The target was the bacterial ribonuclease VapC.

Target sequence: MKYLLDTCVISELVKRAPAPAVLRWVENQDEENLYLSVLTLGELQRGVSKLLDRSRAEQLQAWLKDDLTQRFQRRILPVDQKVAVAWGEISGDAARRGETLPVMDSLIAATARVHGLVVVTRNVRDIERCRVPVTNPWPDTRADL

Starting binder sequence: MISLVKWIFLFMFDILVDALKSSGISSEERKKIVREYWRYYDQYGGSSWEESFEEIRKKLASL

Computed backbone of the complex, before any changes:
Amino acid sequence: MKYLLDTCVISELVKRAPAPAVLRWVENQDEENLYLSVLTLGELQRGVSKLLDRSRAEQLQAWLKDDLTQRFQRRILPVDQKVAVAWGEISGDAARRGETLPVMDSLIAATARVHGLVVVTRNVRDIERCRVPVTNPWPDTRADL
Amino acid sequence: MISLVKWIFLFMFDILVDALKSSGISSEERKKIVREYWRYYDQYGGSSWEESFEEIRKKLASL
């Protein structure tokens, strides 16, 4: 099965104490089946650009620009014509249902649809409204409460 | 090739070590923080983490 990792997955992995369920899920995958959107690179860049600690920001900037991009290479998917048209279809279908979808999530879902991927995210509801396959590797906190 | 998770851990570990060396806290407190960070990941590592144990030991000795 091939997966499109939402930004929150990469953000979790760079935390000091990432959720163990997310760590295990990622470790159990063949990495060649893991994809990123260019939109995820943009969101990670936004996070780096917001950091007040400029030394840490500089280290993360170099890692994002050079290391993460090189590691994923062709597994970083663009927002091209096919994705843009798929996004128009998804958002138009939602509008007929009386729903307004978040633009970033619907662009991620459109990318997954074009490339036959399952979206991996903590925020499954917005992706489910886009009607594309989605999975959540985080533990079910509602069940634990 | 090292796993994605191990690769990210080693990157974040280097950031932590660099921050601790410039923090002004004692060598003993720096080493305590690094050991706690390493223990968190040790329970999820397998044989692929053996080389990382030596790198961590070297960096701990440098603190």
């Amino acid at each position: 099965m091939k997966y499109l990792l939402d930004t929150c997955v990469i953000s979790e992995l760079v935390k000091r104490a990432p959720a163990p369920a997310v760590l295990r899920w990622v470790e159990n995958q063949d990495e060649e089946n893991l994809y990123l959107s260019v939109l995820t690179l943009g969101e990670l860049q936004r996070g780096v650009s917001k950091l007040l600690d400029r030394s840490r920001a500089e280290q993360l900037q170099a890692w994002l620009k050079d290391d993460l991009t090189q590691r994923f290479q062709r597994r970083i998917l663009p927002v091209d014509q096919k994705v843009a048209v798929a996004w128009g279809e998804i958002s138009g279908d939602a509008a007929r249902r009386g729903e307004t979808l978040p633009v970033m999530d619907s662009l991620i879902a459109a990318t997954a649809r074009v490339h036959g991927l399952v979206v991996v995210t903590r925020n499954v509801r917005d992706i489910e409204r886009c009607r594309v396959p989605v999975t959540n590797p985080w533990p079910d906190t509602r069940a634990d409460l | 090739m090292i796993s994605l998770v191990k690769w990210i851990f080693l990157f974040m570990f280097d950031i932590l070590v660099d921050a601790l060396k410039s923090s002004g806290i004692s060598s003993e407190e720096r080493k305590k923080i690094v050991r706690e960070y390493w223990r968190y990941y040790d329970q999820y590592g397998g044989s692929s983490w053996e080389e990382s144990f030596e790198e961590i030991r070297k960096k701990l000795a440098s603190l």

However plausible they seem, all the structures and binding effects described here were computed, not measured.

## Round 1: positions 5 and 40

The binder received p.Val5Arg/p.Tyr40Ser. Val5, in its first helix, had rested against target Val26 and Glu27, while Tyr40, in its second, had covered target Ala17 and Pro18 and hydrogen-bonded to the Pro18 backbone.

The pair was predicted to be severely damaging, so the starting design remained the parent, the best design so far. No reliable binding pose emerged. Both replacements gave up nonpolar surface, and either could have been responsible.

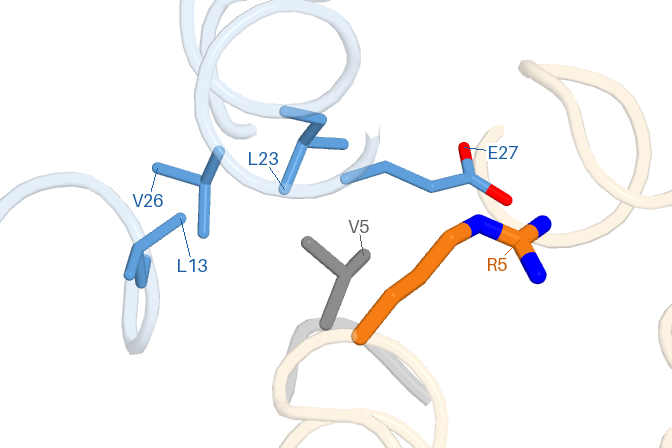
The p.Val5Arg site near target Val26 and Glu27, with the old side chain gray, the new one orange and target residues blue. Throughout, dashed lines are the polar contacts of just the one model drawn; the text counts only contacts that most of the models share.

## Round 2: positions 6 and 37

In p.Lys6Arg/p.Tyr37Glu, binder Lys6 had lacked a steady partner, and Tyr37 had lain against Arg16 in a target loop.

The changes were predicted to be tolerated, with no clear gain, and the parent was kept. Binder Arg6 found no lasting contact, while Glu37 formed a salt bridge with target Arg16. Charge pairing apparently made up for the lost aromatic packing.

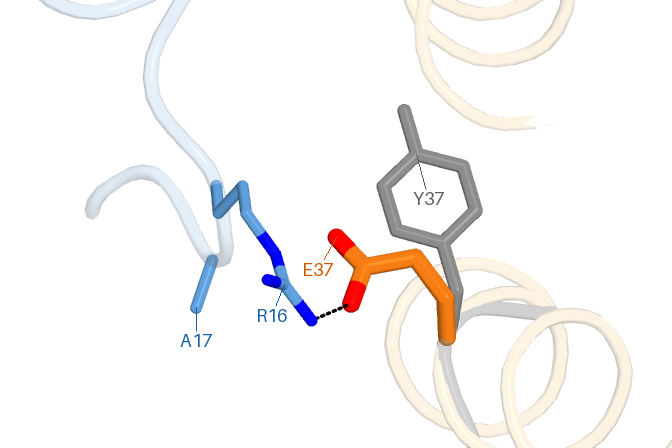
The p.Tyr37Glu site with target Arg16 and Ala17.

## Round 3: positions 4 and 18

Next came p.Leu4Asp/p.Asp18Arg, in the binder's first helix. Leu4 had packed against target Arg71 and Phe72, and Asp18 had hydrogen-bonded to target Gln59.

The modelled interface deteriorated sharply, and the variant, which could not be placed with confidence, was dropped. Burying a carboxylate in place of leucine is usually costly, although the charge reversal at 18 may also have contributed.

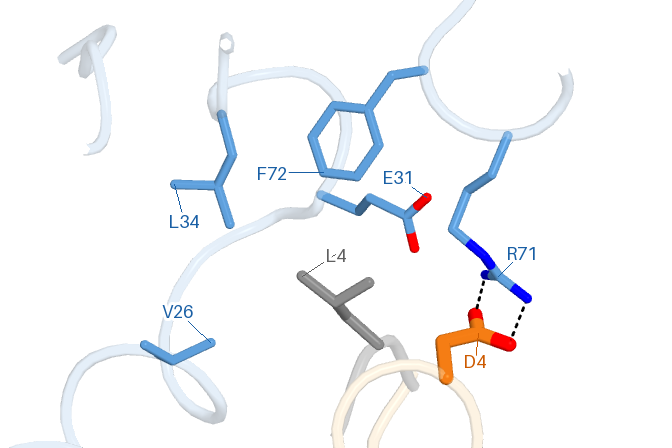
The p.Leu4Asp site near target Arg71 and Phe72.

## Round 4: positions 1, 12 and 37

The replacements were p.Met1Leu/p.Met12Ala/p.Tyr37Leu. Binder Met1 had grazed target Arg71, Met12 had leaned on target Val14, and Tyr37 on target Arg16.

This design was far inferior by the score and was discarded. Its pose was uncertain. Alanine may have been too small to cover target Val14, but that effect could not be separated from the others.

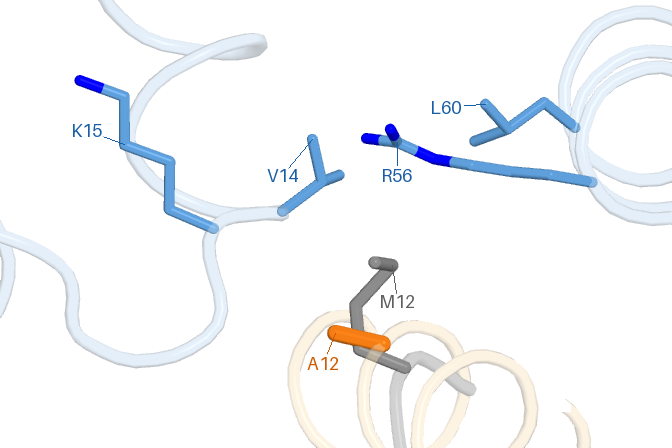
The p.Met12Ala site near target Val14 and Leu60.

## Round 5: positions 7 and 8

Neighbouring residues of the first helix changed in p.Trp7Tyr/p.Ile8Phe. Binder Trp7 had spanned target Trp63, Asp67, Leu68 and Arg71, and Ile8 had nestled against target Leu13, Val14 and Trp63.

The variant underperformed in silico and was set aside. Binder Tyr7 hydrogen-bonded to target Trp63 and the Leu68 backbone, and Phe8 additionally reached target Ile10 and Leu68. However, binder Ile15 lost target Gln59, suggesting that the new rings seated the helix differently.

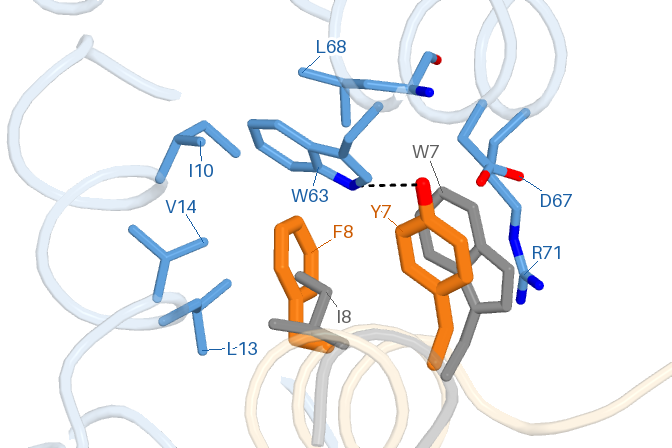
The p.Trp7Tyr/p.Ile8Phe sites with target Leu13, Val14, Trp63 and Leu68.

## Round 6: positions 1 and 12

With p.Met1Glu/p.Met12Trp, the binder exchanged a terminal methionine that brushed target Arg71 and a helical one that packed on target Val14.

The result was expected to be a weaker binder, and the parent stayed. Binder Glu1 had no steady partner. Trp12 touched target Val14 and Leu60, but binder Phe11 and Ile15 lost Leu60, and Asp18 lost its bond to target Gln59. The bulky indole probably displaced its neighbours.

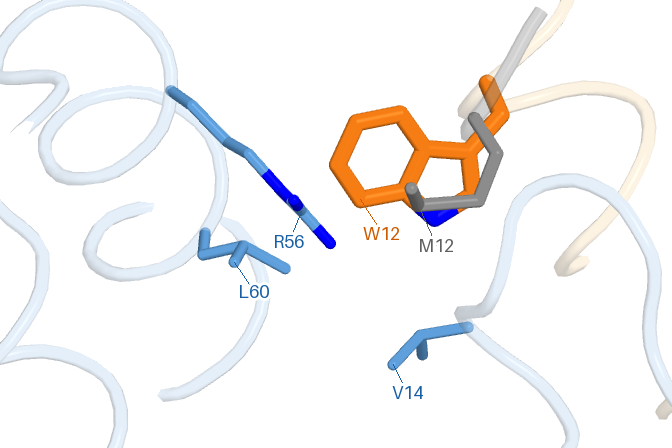
The p.Met12Trp site with target Val14, Arg56 and Leu60.

## Round 7: positions 40, 41 and 44

A cluster of binder tyrosines became charged in p.Tyr40Glu/p.Tyr41Lys/p.Tyr44Asp. Tyr40 had contacted target Ala17 and Pro18, Tyr41 target Pro18 and Leu23, and Tyr44 target Pro20.

Predicted to be damaging, the set was not retained. No trustworthy pose was obtained. This proline-rich stretch of the target is largely nonpolar, and plausibly offered charged groups little in return for shedding their water.

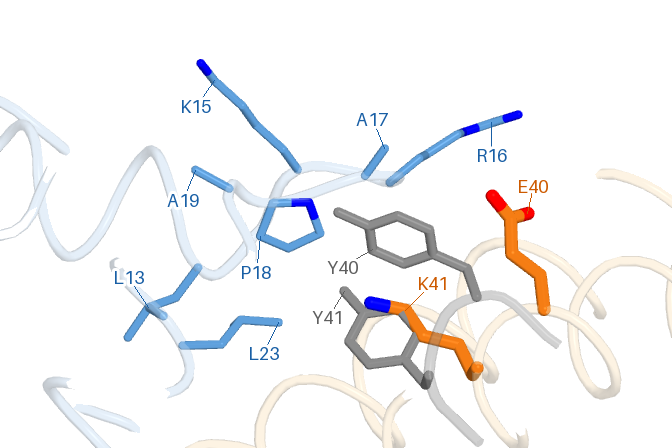
The p.Tyr40Glu/p.Tyr41Lys sites near target Ala17, Pro18 and Leu23.

## Round 8: positions 7 and 41

This round introduced p.Trp7His/p.Tyr41Phe. Binder Trp7 had lain across target Trp63, Asp67, Leu68 and Arg71, and Tyr41 against target Pro18 and Leu23.

The modelled interface deteriorated, leaving the parent in place. Binder Phe41 preserved the tyrosine's packing, whereas His7 only skimmed target Asp67 and Arg71. The smaller, more polar ring at 7 was therefore the likelier cause.

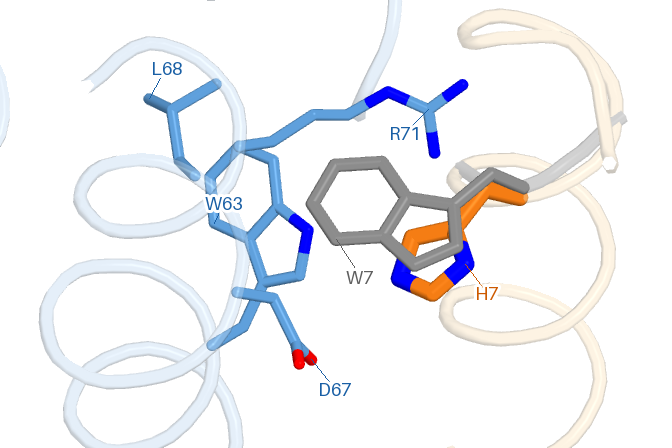
The p.Trp7His site with target Trp63, Asp67, Leu68 and Arg71.

## Round 9: positions 1, 4 and 44

In p.Met1Gln/p.Leu4Tyr/p.Tyr44Leu, binder Met1 had been marginally in contact with target Arg71, Leu4 had sat against target Arg71 and Phe72, and loop residue Tyr44 against target Pro20.

The design underperformed badly in silico and was abandoned. Without a dependable pose, the cause remained open, though tyrosine may have crowded the space that binder Leu4 had filled.

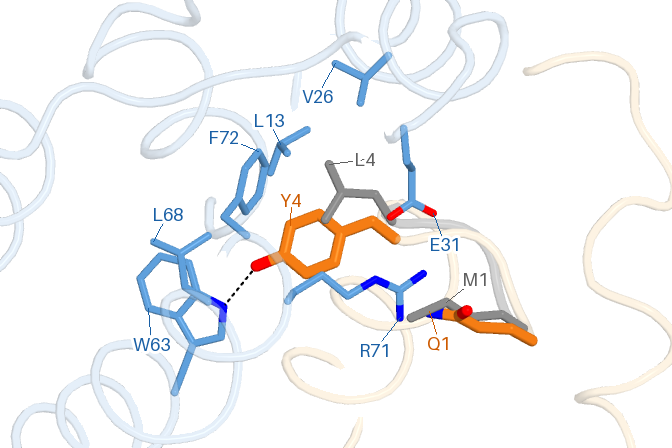
The p.Leu4Tyr/p.Met1Gln sites near target Arg71 and Phe72.

## Round 10: positions 4, 33 and 44

The combination p.Leu4Lys/p.Ile33Val/p.Tyr44Leu again altered binder Leu4, beside target Arg71 and Phe72, and Tyr44, over target Pro20. Binder Ile33 had only glanced off target Arg16.

A much weaker binder was expected, and the parent was unchanged. The pose was again unresolved. Lysine would have brought positive charge close to target Arg71, but p.Tyr44Leu, shared with round 9, was also a suspect.

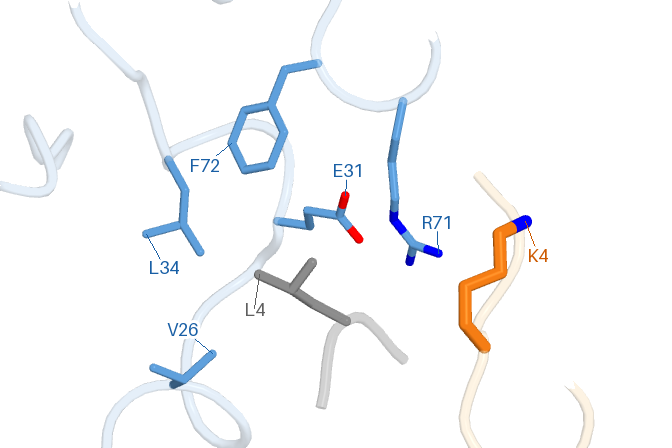
The p.Leu4Lys site near target Arg71 and Phe72, with the variant laid onto the earlier design's pose.

## Round 11: positions 2 and 8

Both replacements in p.Ile2Leu/p.Ile8Val were conservative. Binder Ile2 had hydrogen-bonded through its backbone to target Arg71, and Ile8 had touched target Leu13, Val14 and Trp63.

The variant was about level by the score and was not adopted. Binder Leu2 kept the backbone bond, while Val8 no longer reached target Trp63. New contacts, from binder Leu4 to target Leu13 and binder Lys6 to target Glu27, may have offset that loss.

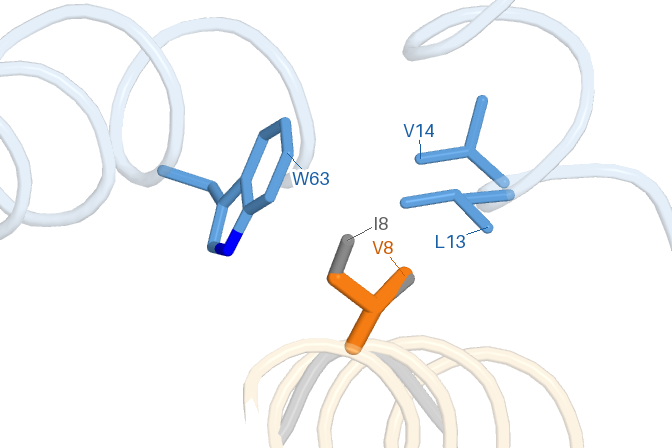
The p.Ile8Val site with target Leu13, Val14 and Trp63.

## Round 12: positions 15, 22 and 37

The binder next carried p.Ile15Leu/p.Ser22Arg/p.Tyr37Gln. Ile15 had packed against target Gln59 and Leu60, Ser22 had made no steady contact, and Tyr37 had rested on target Arg16.

These changes were predicted to be advantageous, and the variant became the parent. Binder Leu15 kept the same partners. Arg22 formed a salt bridge with target Asp53 and a hydrogen bond to Ser55, while binder Gln37 hydrogen-bonded to target Arg16. Extending the interface with a long, charged side chain may have helped, although no replacement was tested alone.

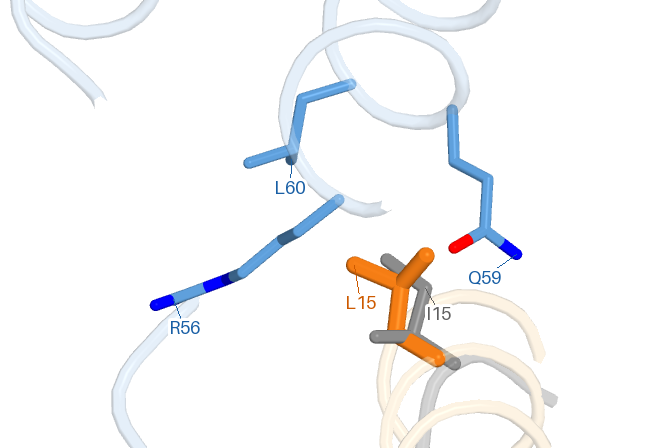
The p.Ile15Leu site with target Arg56, Gln59 and Leu60.

## Round 13: positions 44 and 47

The loop after the binder's second helix received p.Tyr44Val/p.Ser47Ile. In the new parent, Tyr44 had covered target Pro20 and Leu23, while Ser47 had no consistent partner.

The modelled interface improved, and both replacements were carried forward. Binder Val44 held the same contacts, Ile47 settled against target Leu23 and Glu27, and binder Tyr41 gained packing on target Pro18 and Leu23. Compact, branched side chains seemed to suit this nonpolar patch.

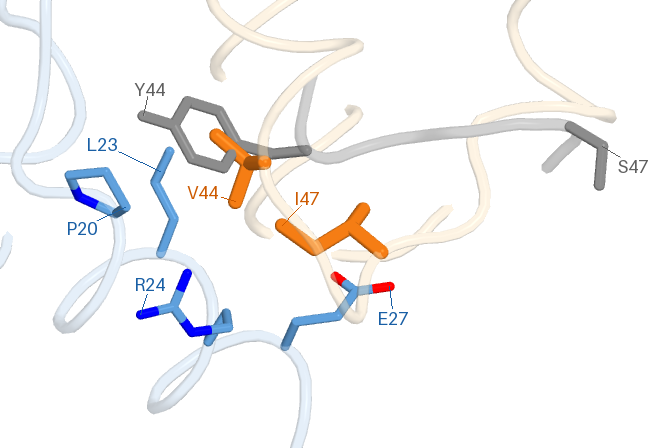
The p.Tyr44Val/p.Ser47Ile sites with target Pro20, Leu23, Arg24 and Glu27.

## Round 14: positions 7, 11 and 44

Then came p.Trp7Gln/p.Phe11Val/p.Val44Leu. Binder Trp7 had covered target Trp63, Asp67, Leu68 and Arg71, Phe11 had met target Leu60 and Trp63, and Val44 target Pro20 and Leu23.

Inferior to the parent by the score, the variant went no further. Binder Gln7 engaged only target Arg71, Val11 only Trp63, and Leu44 only Pro20. A new hydrogen bond from Gln7 apparently could not repay the lost hydrophobic coverage.

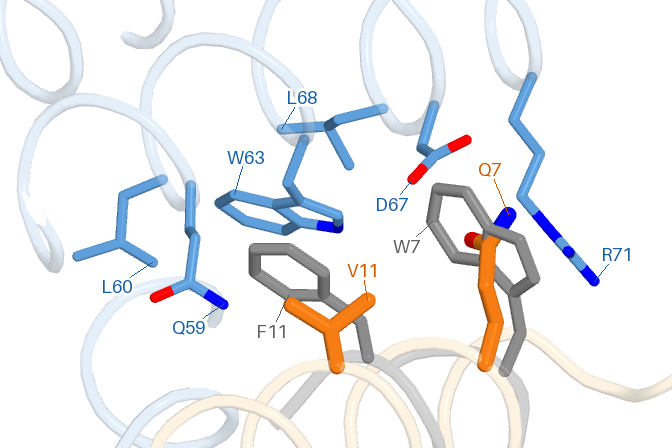
The p.Trp7Gln/p.Phe11Val sites with target Leu60, Trp63, Leu68 and Arg71.

## Round 15: positions 12, 19 and 37

In p.Met12Val/p.Ala19Glu/p.Gln37Tyr, binder Met12 had touched target Val14, and Ala19 had lacked a stable contact. Gln37 had packed on target Arg16 and hydrogen-bonded to its backbone.

This design outperformed the parent in silico and took its place. Binder Val12 still met target Val14, the restored Tyr37 lay against target Arg16, and binder Glu19 formed a salt bridge with that arginine. Offering it both a ring and a counter-charge was a plausible source of the gain, though the individual effects were not isolated.

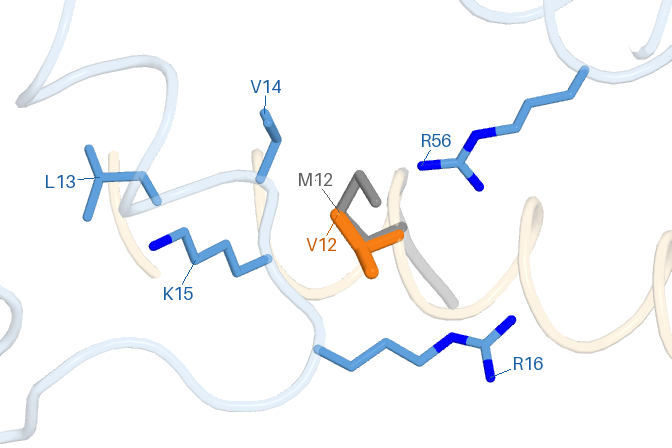
The p.Met12Val site with target Leu13, Val14 and Arg16.

## Round 16: positions 4, 8 and 45

The replacements were p.Leu4Phe/p.Ile8Val/p.Gly45Thr. Binder Leu4 had packed on target Phe72, Ile8 on target Leu13, Val14 and Trp63, and Gly45 had just brushed target Arg24.

The set was predicted to be damaging and was not kept. Binder Phe4 additionally reached target Ile10, Leu13, Glu31 and Leu68, and Thr45 engaged target Leu23 and Arg24. Val8 lost target Trp63, but that had been tolerated in round 11, so the contacts did not readily explain the decline.

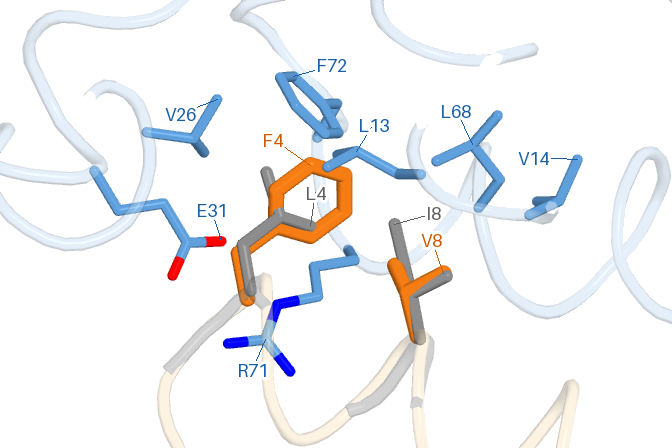
The p.Leu4Phe/p.Ile8Val sites with target Leu13, Val14, Leu68 and Phe72.

## Round 17: positions 7 and 11

Here p.Trp7Gln/p.Phe11Val returned without a change at 44. Binder Trp7 had spanned target Trp63, Asp67, Leu68 and Arg71, and Phe11 had contacted target Gln59, Leu60 and Trp63.

The variant was expected to be a weaker binder, so the parent stood. Binder Gln7 made only fleeting contacts, and Val11 retained just target Trp63. Removing both rings was thus enough to lower predicted binding, probably by uncovering the surface around that tryptophan.

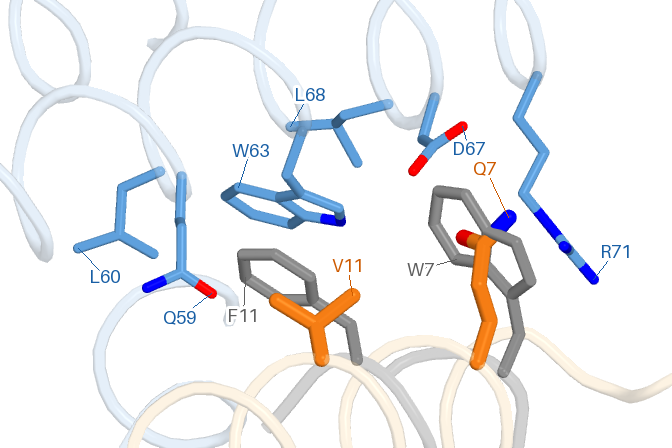
The p.Trp7Gln/p.Phe11Val sites with target Gln59, Leu60, Trp63 and Asp67.

## Round 18: positions 4, 9 and 13

In p.Leu4Phe/p.Phe9Lys/p.Phe13Val, binder Leu4 had rested on target Phe72, while neither Phe9 nor Phe13 had steadily touched the target.

The modelled interface deteriorated greatly, and the variant was rejected. Binder Phe4 again packed broadly, Lys9 hydrogen-bonded to the backbone of target Leu13 and Lys15, and Val13 stayed out of contact. Binder Tyr40 and Tyr41 lost hydrogen bonds to the backbone of target Ala17 and Lys15, respectively. The removed phenylalanines may have been supporting the binder's own fold.

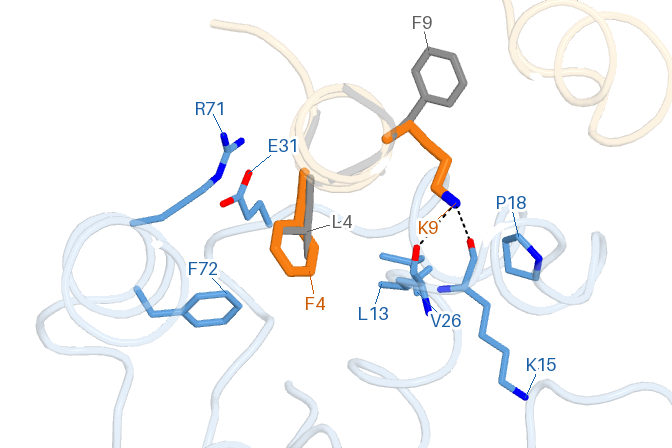
The p.Leu4Phe/p.Phe9Lys sites with target Leu13, Lys15 and Phe72.

## The overall best design

The round 15 design finished best, far superior to the start by the score and with a confidently predicted interface. Its net changes were p.Met12Val/p.Ile15Leu/p.Ala19Glu/p.Ser22Arg/p.Tyr44Val/p.Ser47Ile.

Final binder sequence: MISLVKWIFLFVFDLLVDELKRSGISSEERKKIVREYWRYYDQVGGISWEESFEEIRKKLASL

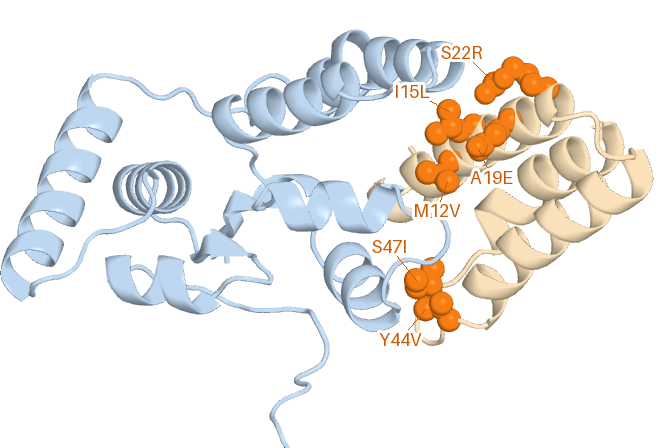
The whole final complex, with the target pale blue, the binder pale orange and side chains that differ from the start as orange spheres.

## What this target wants from a binder

The predictions favored a hydrophobic face on the binder's first helix: Leu4 against target Phe72, Val5 against Val26, large aromatics at 7 and 11 around Trp63, medium-sized aliphatics at 8 and 12 against Val14, and Leu15 against Leu60. They also favored binder Tyr40 and Tyr41 over the target's Pro18 loop, with branched Val44 and Ile47 against target Leu23.

Charge scored well at the edges, with binder Arg22 facing target Asp53 and binder Glu19 facing target Arg16. Binder position 37 accommodated tyrosine, glutamine or glutamate beside that arginine.

The predictions disfavored designs that replaced binder Leu4 or Trp7, put alanine or tryptophan at 12, charged the tyrosine cluster, or removed Phe9 and Phe13 together. Because replacements always came in groups, these preferences were inferences. Extra contacts alone did not ensure stronger predicted binding, and the favored designs extended the interface while preserving its hydrophobic centre.